# Mutating a nanobody against an EthD family reductase

The target is an EthD family reductase from a Chloroflexota bacterium.

Target sequence: MPPWDVACYNCGRWRQRRQAWHCNCSDKLTGGRRMVKEMVLVKRKPGLSREEFIRQYEEVMAPLMLKHCPGIKKYARNYVRTKLMAPPGMEELEFDCITEVWYESKEAFKAFAEFAMSDQGKVIFDTEETFMDTSKTIAVLMEEKVT

Starting nanobody, numbered sequentially along the chain: QVQLQESGGGLVQAGGSLTLSCAVSGLTSSIELTGWFRQAPGKEREFVAAIDSIFDNTYYTDSVKGRFTISRDNAKNTVFLQMNSLKPEDTAVYYCAASRNLGGSRGIRRDLYDYWGQGTQVTVSS

The predicted pose of the binder on its target:
């Protein structure tokens, strides 16, 4: 069995040919194999306590995300507890949470983006506005390297 | 910097088709998202479609899904909007826009886009 990150997402079938594993669907259908990792730096809405921010994220936003994005393979909200180190004068961090989302494929990432852009997806942004300072939200895609 | 030049607008009867083109020039390697917005008289500029440079994923507002197709010719740094089954409600000035941000779920936000074309008029008569 090939490593899980090389599975053919479109058809799930593999065969070994000559020098490499190949998907029966053809090489032009192999583009959806890799997971997509997003990280979002989130600042809580001004005036919101840390406790209420966590409650909204965990009890409202996270279930909402999981309901509407079935292609999420892992979803982590990493709430800042304390600073280990920061330069003097940087007592106020520009984020309270680092959120990590692993989408199973680029197609899953696209599907959620399309939902979020639809009329039905307005609830995602309306919910964000209740507990996040969206003017400070930073979202990035990651190229993850692990040892 | 980046320059955007639209072409292909015009007058068309309802049910007809048009293809808009957006030529992207300058520091094009910094562009991660290219798309189209439109503005009808008296309305705010609204998102229509976009294509990203990382995955070639395409995104559409609900009212154009199934009728409009965005595509890219990387060799020419040109993005196209194929508009089929046009309706009078599609009448607007269409703007090409480009962003140094990939957008993802946020690609409908007008403030994400750094560069804008001058616009091309599309008029759909009944």
């Amino acid at each position: 069995m090939p490593p899980w990150d090389v599975a053919c997402y479109n058809c799930g079938r593999w065969r070994q040919r000559r020098q490499a594993w190949h998907c029966n669907c053809s090489d032009k259908l192999t583009g959806g194999r890799r997971m997509v990792k997003e990280m979002v730096l989130v600042k809580r809405k001004p005036g919101l306590s840390r406790e209420e921010f966590i409650r909204q994220y965990e009890e409202v936003m996270a279930p909402l995300m999981l309901k509407h994005c079935p292609g999420i393979k892992k979803y982590a909200r990493n709430y800042v507890r304390t600073k280990l180190m920061a330069p003097p004068g940087m007592e106020e961090l520009e984020f309270d949470c680092i959120t990590e989302v692993w989408y199973e494929s680029k197609e899953a990432f696209k599907a959620f983006a399309e939902f979020a852009m639809s009329d039905q997806g307005k609830v995602i942004f309306d919910t964000e506005e209740t507990f996040m300072d969206t003017s400070k939200t930073i979202a990035v895609l990651m190229e993850e390297k692990v040892t | 910097q980046v320059q955007l030049q639209e072409s292909g607008g015009g007058l068309v009867q309802a049910g007809g088709s048009l293809t808009l083109s957006c030529a992207v020039s300058g520091l094009t390697s910094s562009i991660e998202l290219t798309g189209w917005f439109r503005q009808a008289p008296g309305k705010e500029r609204e998102f229509v479609a976009a294509i990203d440079s990382i995955f070639d994923n395409t995104y559409y507002t609900d009212s154009v899904k199934g009728r409009f197709t965005i595509s890219r010719d990387n060799a020419k740094n040109t993005v196209f909007l194929q508009m089929n089954s046009l309706k009078p409600e599609d009448t607007a000035v269409y703007y090409c826009a480009a962003s140094r941000n990939l957008g993802g779920s946020r690609g409908i936000r007008r403030d994400l886009y750094d560069y804008w074309g001058q616009g091309t008029q599309v008029t759909v008569s009944s």

All structures and binding effects here come from computation, not experiment.

1. The first design changes the nanobody's glycine 107 to arginine in CDR3, where the glycine only grazes the target's Met117. The modelled interaction gets weaker, and no reliable pose emerges. A long, charged side chain may not fit here, so glycine stays.

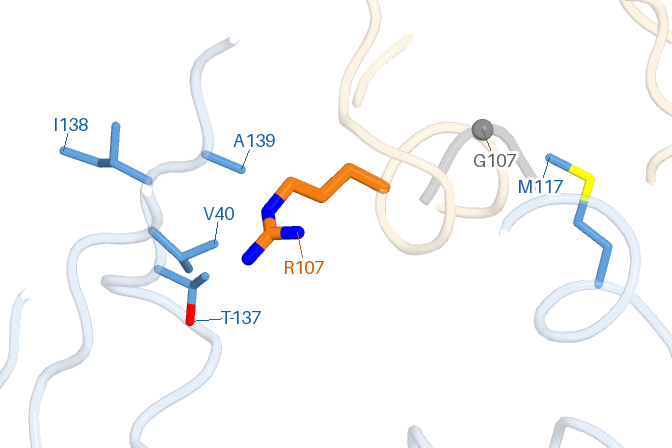
Glycine 107 to arginine, laid onto the baseline pose near the target's Met117, with the old side chain gray, the new one orange and target residues blue. Throughout, dashed lines are the polar contacts of just the one model drawn; the text counts only contacts that most of the models share.

2. Phenylalanine 55 to leucine alters a CDR2 residue that rests against the target's Val36, Lys106, Phe109 and Leu141. Computed binding is about level, and the baseline stands. Leucine keeps the Leu141 contact and hydrogen-bonds to Lys106 through its backbone, which may offset the lost packing.

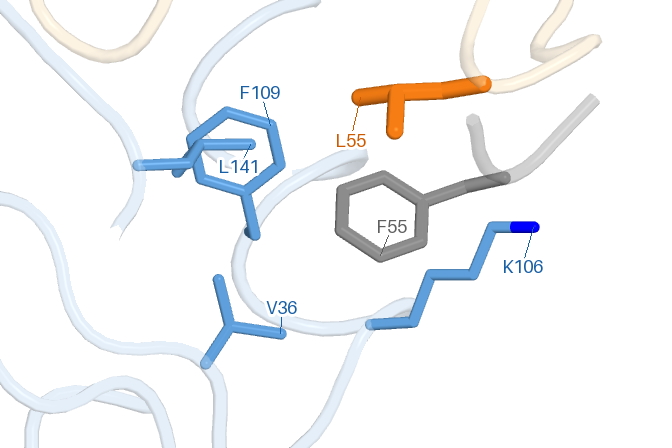
Phenylalanine 55 to leucine, with the target's Val36, Lys106, Phe109 and Leu141.

3. Next comes glycine 107 to alanine, again at the spot that brushes the target's Met117. This is predicted to stabilize the complex and becomes the baseline. Alanine still hardly reaches Met117, but the nanobody's Ser105 now packs against the target's Ala113. A methyl group may steady the loop without needing the room arginine does.

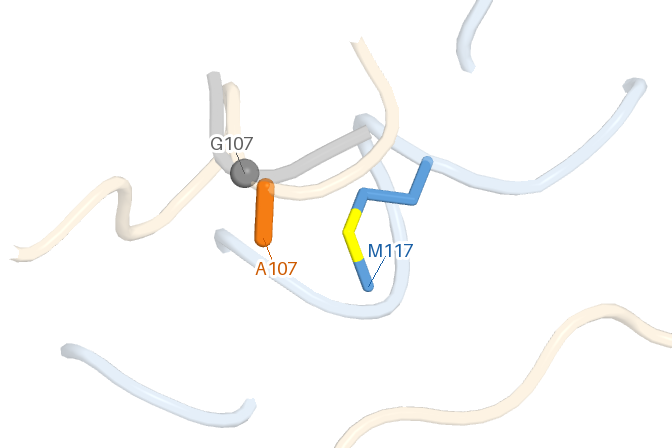
Glycine 107 to alanine, beside the target's Met117.

4. Leucine 102 to tyrosine changes a CDR3 residue lying against Leu141, on a strand of the target. Computed binding goes down, and the mutation is dropped. With no trustworthy pose, crowding by the larger ring is only a guess.

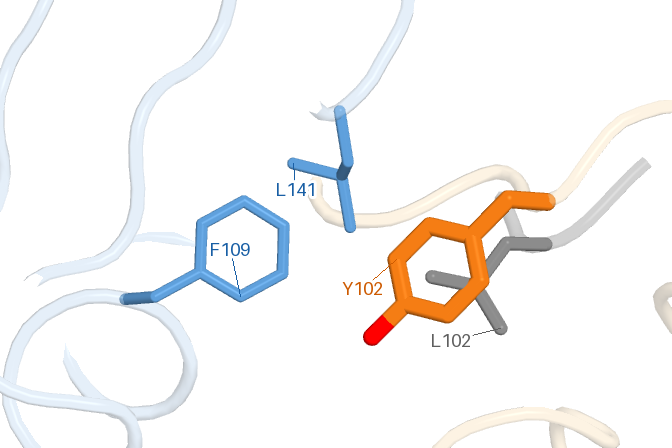
Leucine 102 to tyrosine, with the target's Phe109 and Leu141.

5. In CDR3, serine 105 to leucine replaces a small polar residue touching the target's Ala113. The mutation is predicted to destabilize the complex, so serine remains. Yet leucine reaches further, to Phe112, Ala116 and Phe125 as well as Ala113. Extra hydrophobic contact alone seems not to be enough here.

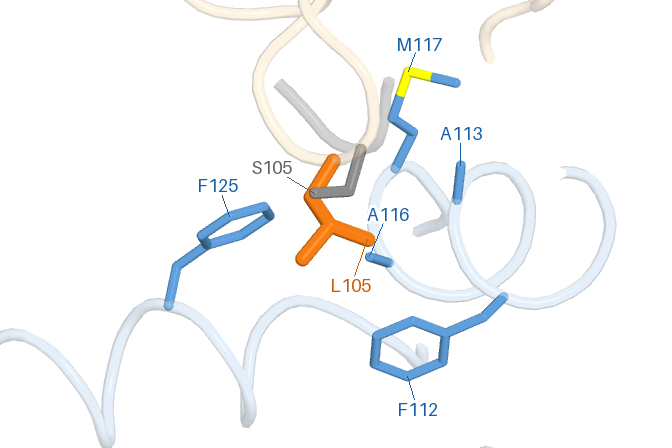
Serine 105 to leucine, with the target's Phe112, Ala113, Ala116, Met117 and Phe125.

6. Glycine 104 to alanine adds a methyl where CDR3 skims the target's Phe109, Ala113 and Met117. The modelled interaction gets much weaker, and glycine is kept. No dependable pose appears. The loop may pass too close to the helix for a side chain, or need a backbone shape that only glycine adopts easily.

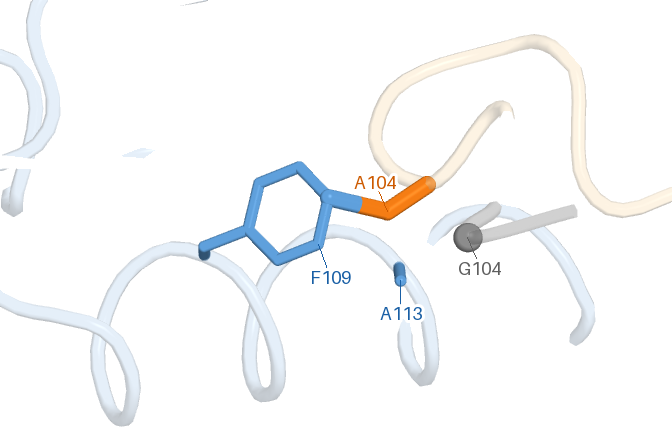
Glycine 104 to alanine, next to the target's Phe109 and Ala113.

7. Phenylalanine 55 to tyrosine puts a hydroxyl on the ring that contacts the target's Val36, Lys106, Phe109 and Leu141. Predicted stability is essentially unchanged, and the baseline holds. Tyrosine keeps all of these partners but Val36, suggesting that the ring does a similar job either way.

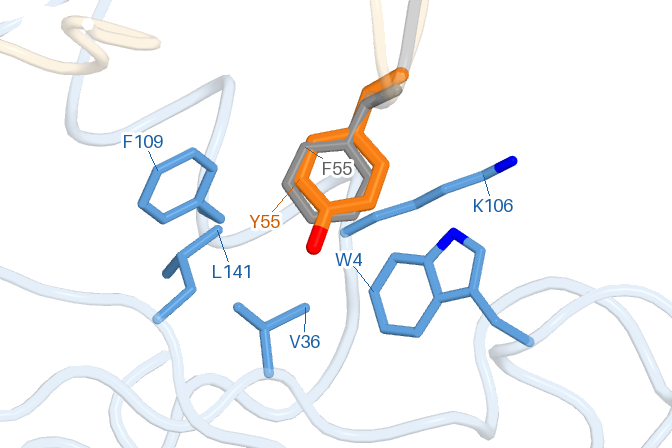
Tyrosine replacing phenylalanine 55, with the target's Trp4, Val36, Lys106, Phe109 and Leu141.

8. Phenylalanine 55 to threonine places a short, polar side chain against that same patch. Computed binding goes down, so phenylalanine stays. The model finds no convincing pose. Since leucine and tyrosine are both tolerated, the position probably needs a sizeable nonpolar surface, aromatic or not.

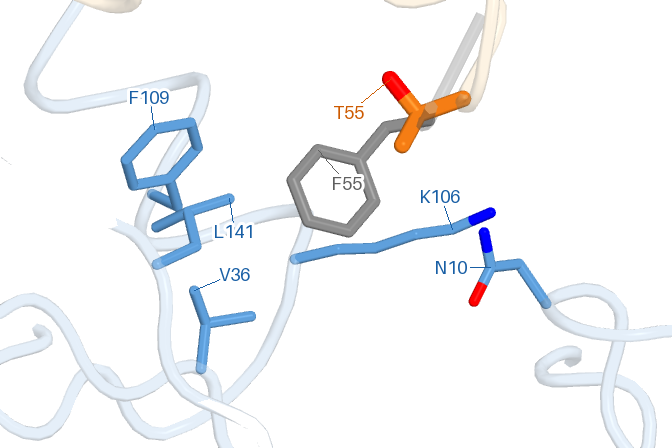
Phenylalanine 55 to threonine, laid onto the baseline pose near the target's Val36, Lys106, Phe109 and Leu141.

9. Aspartate 111 to arginine reverses the charge of a CDR3 residue with no consistent target contact. The modelled interaction is about as strong as before, and the mutation is not kept. Arginine just brushes the target's Thr134 and Ser135. The nanobody's Arg109 gains packing against Phe125 and a salt bridge to Glu128, but the new contacts bring no clear benefit.

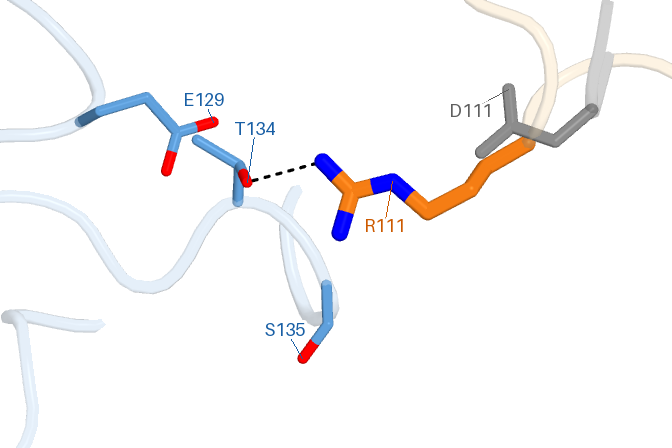
Aspartate 111 to arginine, with the target's Glu129, Thr134 and Ser135.

10. Phenylalanine 55 to leucine returns, now alongside Ala107, with the ring still covering the target's Val36, Lys106, Phe109 and Leu141. Computed binding again holds steady, as does the baseline. This time leucine packs only against Phe109, so its exact partners seem to matter less than its hydrophobic bulk.

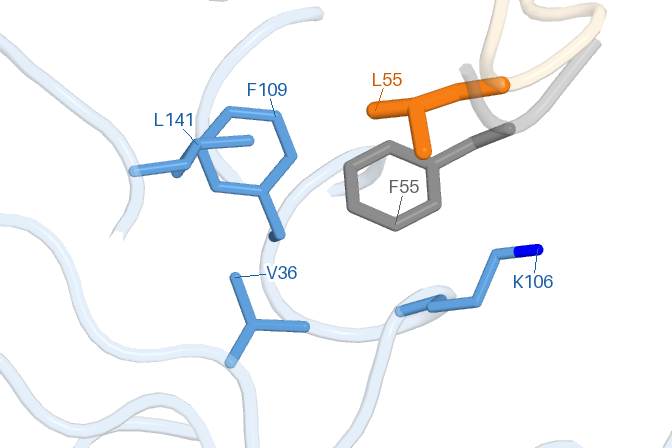
Leucine in place of phenylalanine 55, with the target's Val36, Lys106, Phe109 and Leu141.

11. Asparagine 57 to serine shortens a CDR2 residue that leans on the target's Lys110. The predicted effect is neutral, and asparagine is retained. Serine makes the same contact, so either small polar side chain appears adequate.

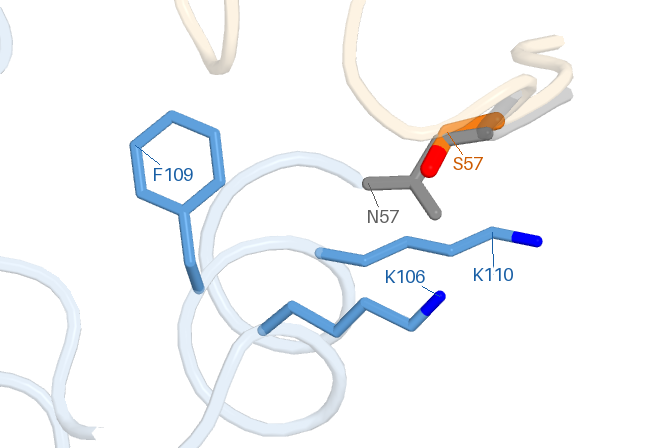
Asparagine 57 to serine, with the target's Lys106, Phe109 and Lys110.

12. Arginine 106 to glutamine removes a charge from CDR3. The arginine forms salt bridges with the target's Glu38 and Glu128 in the starting model, but only grazes Glu38 and Ala139 in this baseline. Computed binding hardly moves, and arginine stays. Glutamine makes just a glancing contact with Phe125, which suggests the charge contributes little.

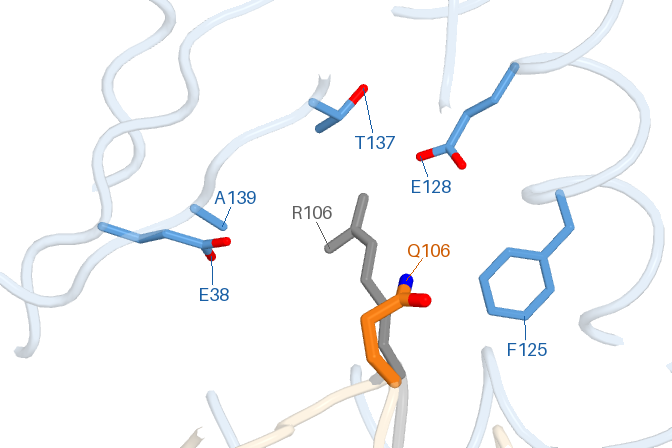
Arginine 106 to glutamine, with target residues including Glu38, Phe125, Glu128 and Ala139.

13. Isoleucine 108 to phenylalanine enlarges a CDR3 residue resting on the target's Met117. The modelled interaction gets stronger, making this the baseline. The ring keeps Met117 and reaches Phe125, while the nanobody's Ser105 gains contact with Phe112. A broad aromatic face likely covers these nonpolar helix residues better than isoleucine can.

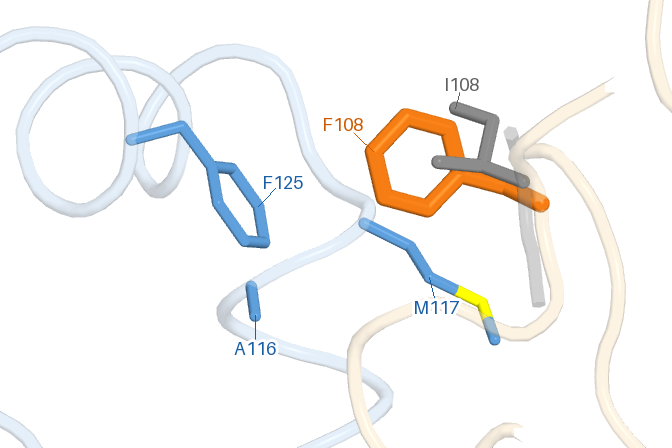
Isoleucine 108 to phenylalanine, with the target's Ala116, Met117 and Phe125.

14. Serine 105 to arginine alters a residue now touching the target's Phe112 and Ala113. Computed binding goes up, and the mutation is carried forward. Arginine packs against the same four residues as leucine did and adds a salt bridge to Glu128, while the nanobody's Arg106 switches from Glu128 to Glu38. A long stem with a charged tip probably suits this partly nonpolar, partly acidic site, though leucine was tried before Phe108 was present.

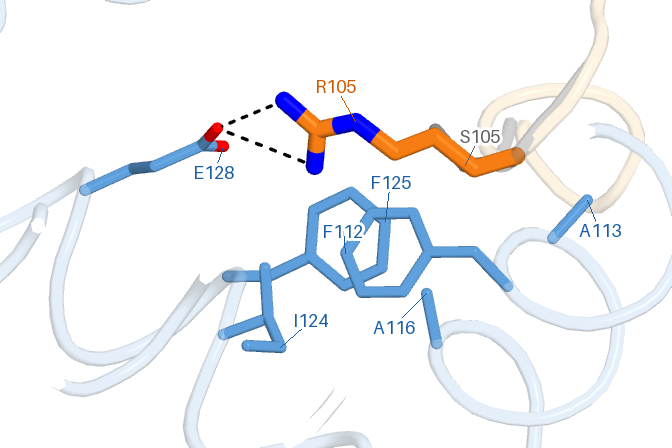
Serine 105 to arginine, with target residues including Phe112, Ala113, Ala116, Phe125 and Glu128.

15. Arginine 105 to asparagine swaps out the side chain that spans the target's Phe112, Ala113, Ala116 and Phe125 and pairs with Glu128. This is predicted to destabilize the complex sharply, so arginine remains. Asparagine touches only Ala113. The nanobody's Arg106 turns back to Glu128, but apparently cannot make up for the lost reach and charge.

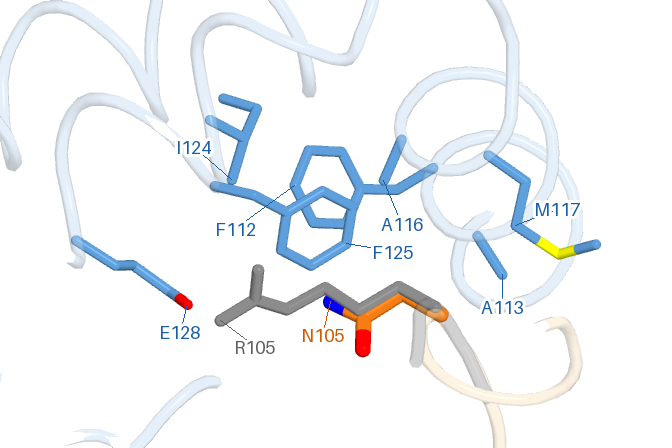
Arginine 105 to asparagine, with target residues including Phe112, Ala113, Phe125 and Glu128.

16. In CDR2, tyrosine 59 to glutamate replaces a ring lying on the target's Ala113 and Met117. The modelled interaction gets weaker, and tyrosine is kept. Glutamate retains both contacts but also meets Glu114, and the nanobody's Phe55 loses Val36. An acid beside another acid, on an otherwise nonpolar patch, is a plausible cause.

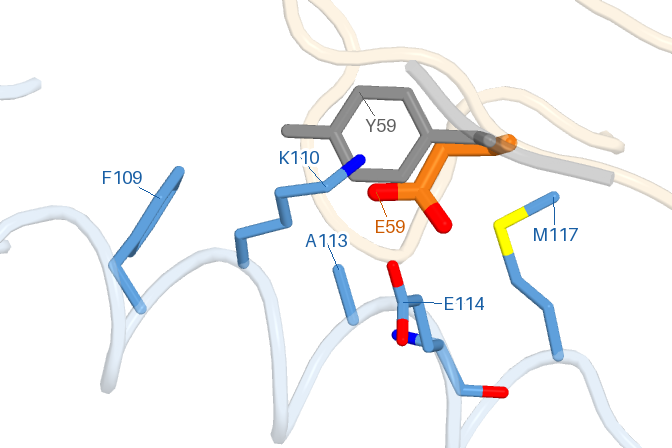
Tyrosine 59 to glutamate, with the target's Phe109, Lys110, Ala113, Glu114 and Met117.

17. Leucine 102 to tyrosine is tried on the current baseline, where leucine still contacts the target's Leu141. Computed binding goes down again, and leucine stays. Tyrosine touches both Phe109 and Leu141, but the nanobody's Thr58 loses a hydrogen bond to the target's Lys110. The bulkier ring may nudge the rest of the interface out of place.

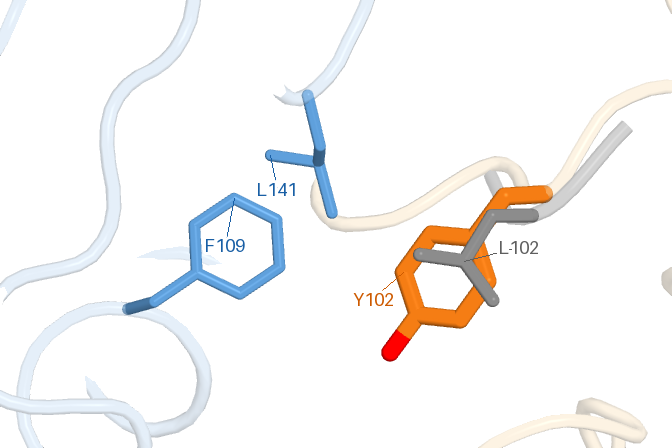
Tyrosine replacing leucine 102, beside the target's Phe109 and Leu141.

18. Arginine 106 to histidine changes the CDR3 residue that now forms a salt bridge with the target's Glu38. The mutation is predicted to stabilize the complex and is adopted. Histidine loses the bridge and only brushes Phe125, so contacts do not explain the gain. Removing a charge next to Arg105 might help, although glutamine made no difference when position 105 was serine.

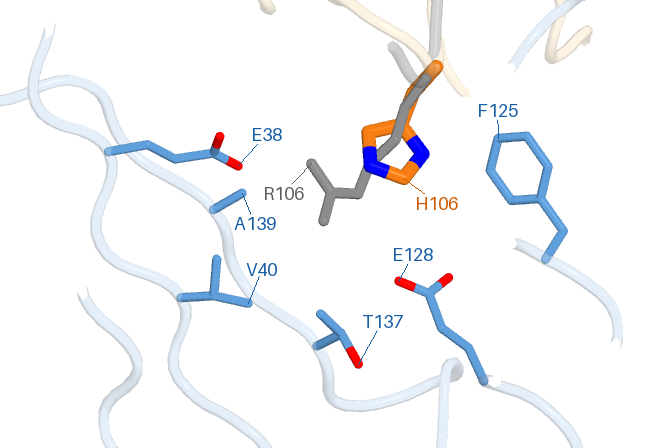
Arginine 106 to histidine, with target residues including Glu38, Phe125 and Glu128.

That last design is the best overall, combining glycine 107 to alanine, isoleucine 108 to phenylalanine, serine 105 to arginine and arginine 106 to histidine, all in CDR3. Its predicted binding is far stronger than the starting nanobody's, with moderate confidence in the modelled interface.

Final sequence: QVQLQESGGGLVQAGGSLTLSCAVSGLTSSIELTGWFRQAPGKEREFVAAIDSIFDNTYYTDSVKGRFTISRDNAKNTVFLQMNSLKPEDTAVYYCAASRNLGGRHAFRRDLYDYWGQGTQVTVSS

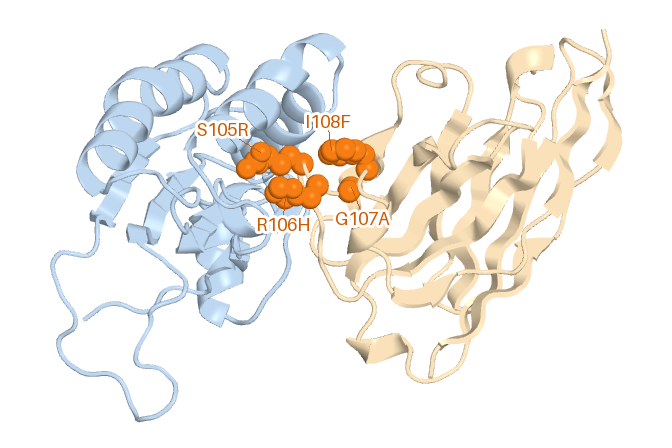
The final complex, with the target pale blue, the nanobody pale orange and the mutated side chains as orange spheres.

The predictions favor a binder that covers the target's nonpolar helical surface and pairs a charge with Glu128. At nanobody position 105, that means arginine, which lies across Phe112, Ala113, Ala116 and Phe125 and reaches the acid. At 108 they favor an aromatic ring against Met117 and Phe125, with the nanobody's Tyr59 and framework Phe47 also packing on Met117. Position 55 needs a sizeable hydrophobic side chain near the target's Phe109 and Leu141, and position 102 prefers leucine against Leu141.

Within CDR3, the models also favor glycine at 104, alanine at 107 and, for unclear reasons, histidine at 106. The mutations to avoid, on these predictions, are alanine at 104, arginine at 107, tyrosine at 102, threonine at 55, glutamate at 59, and leucine or asparagine at 105.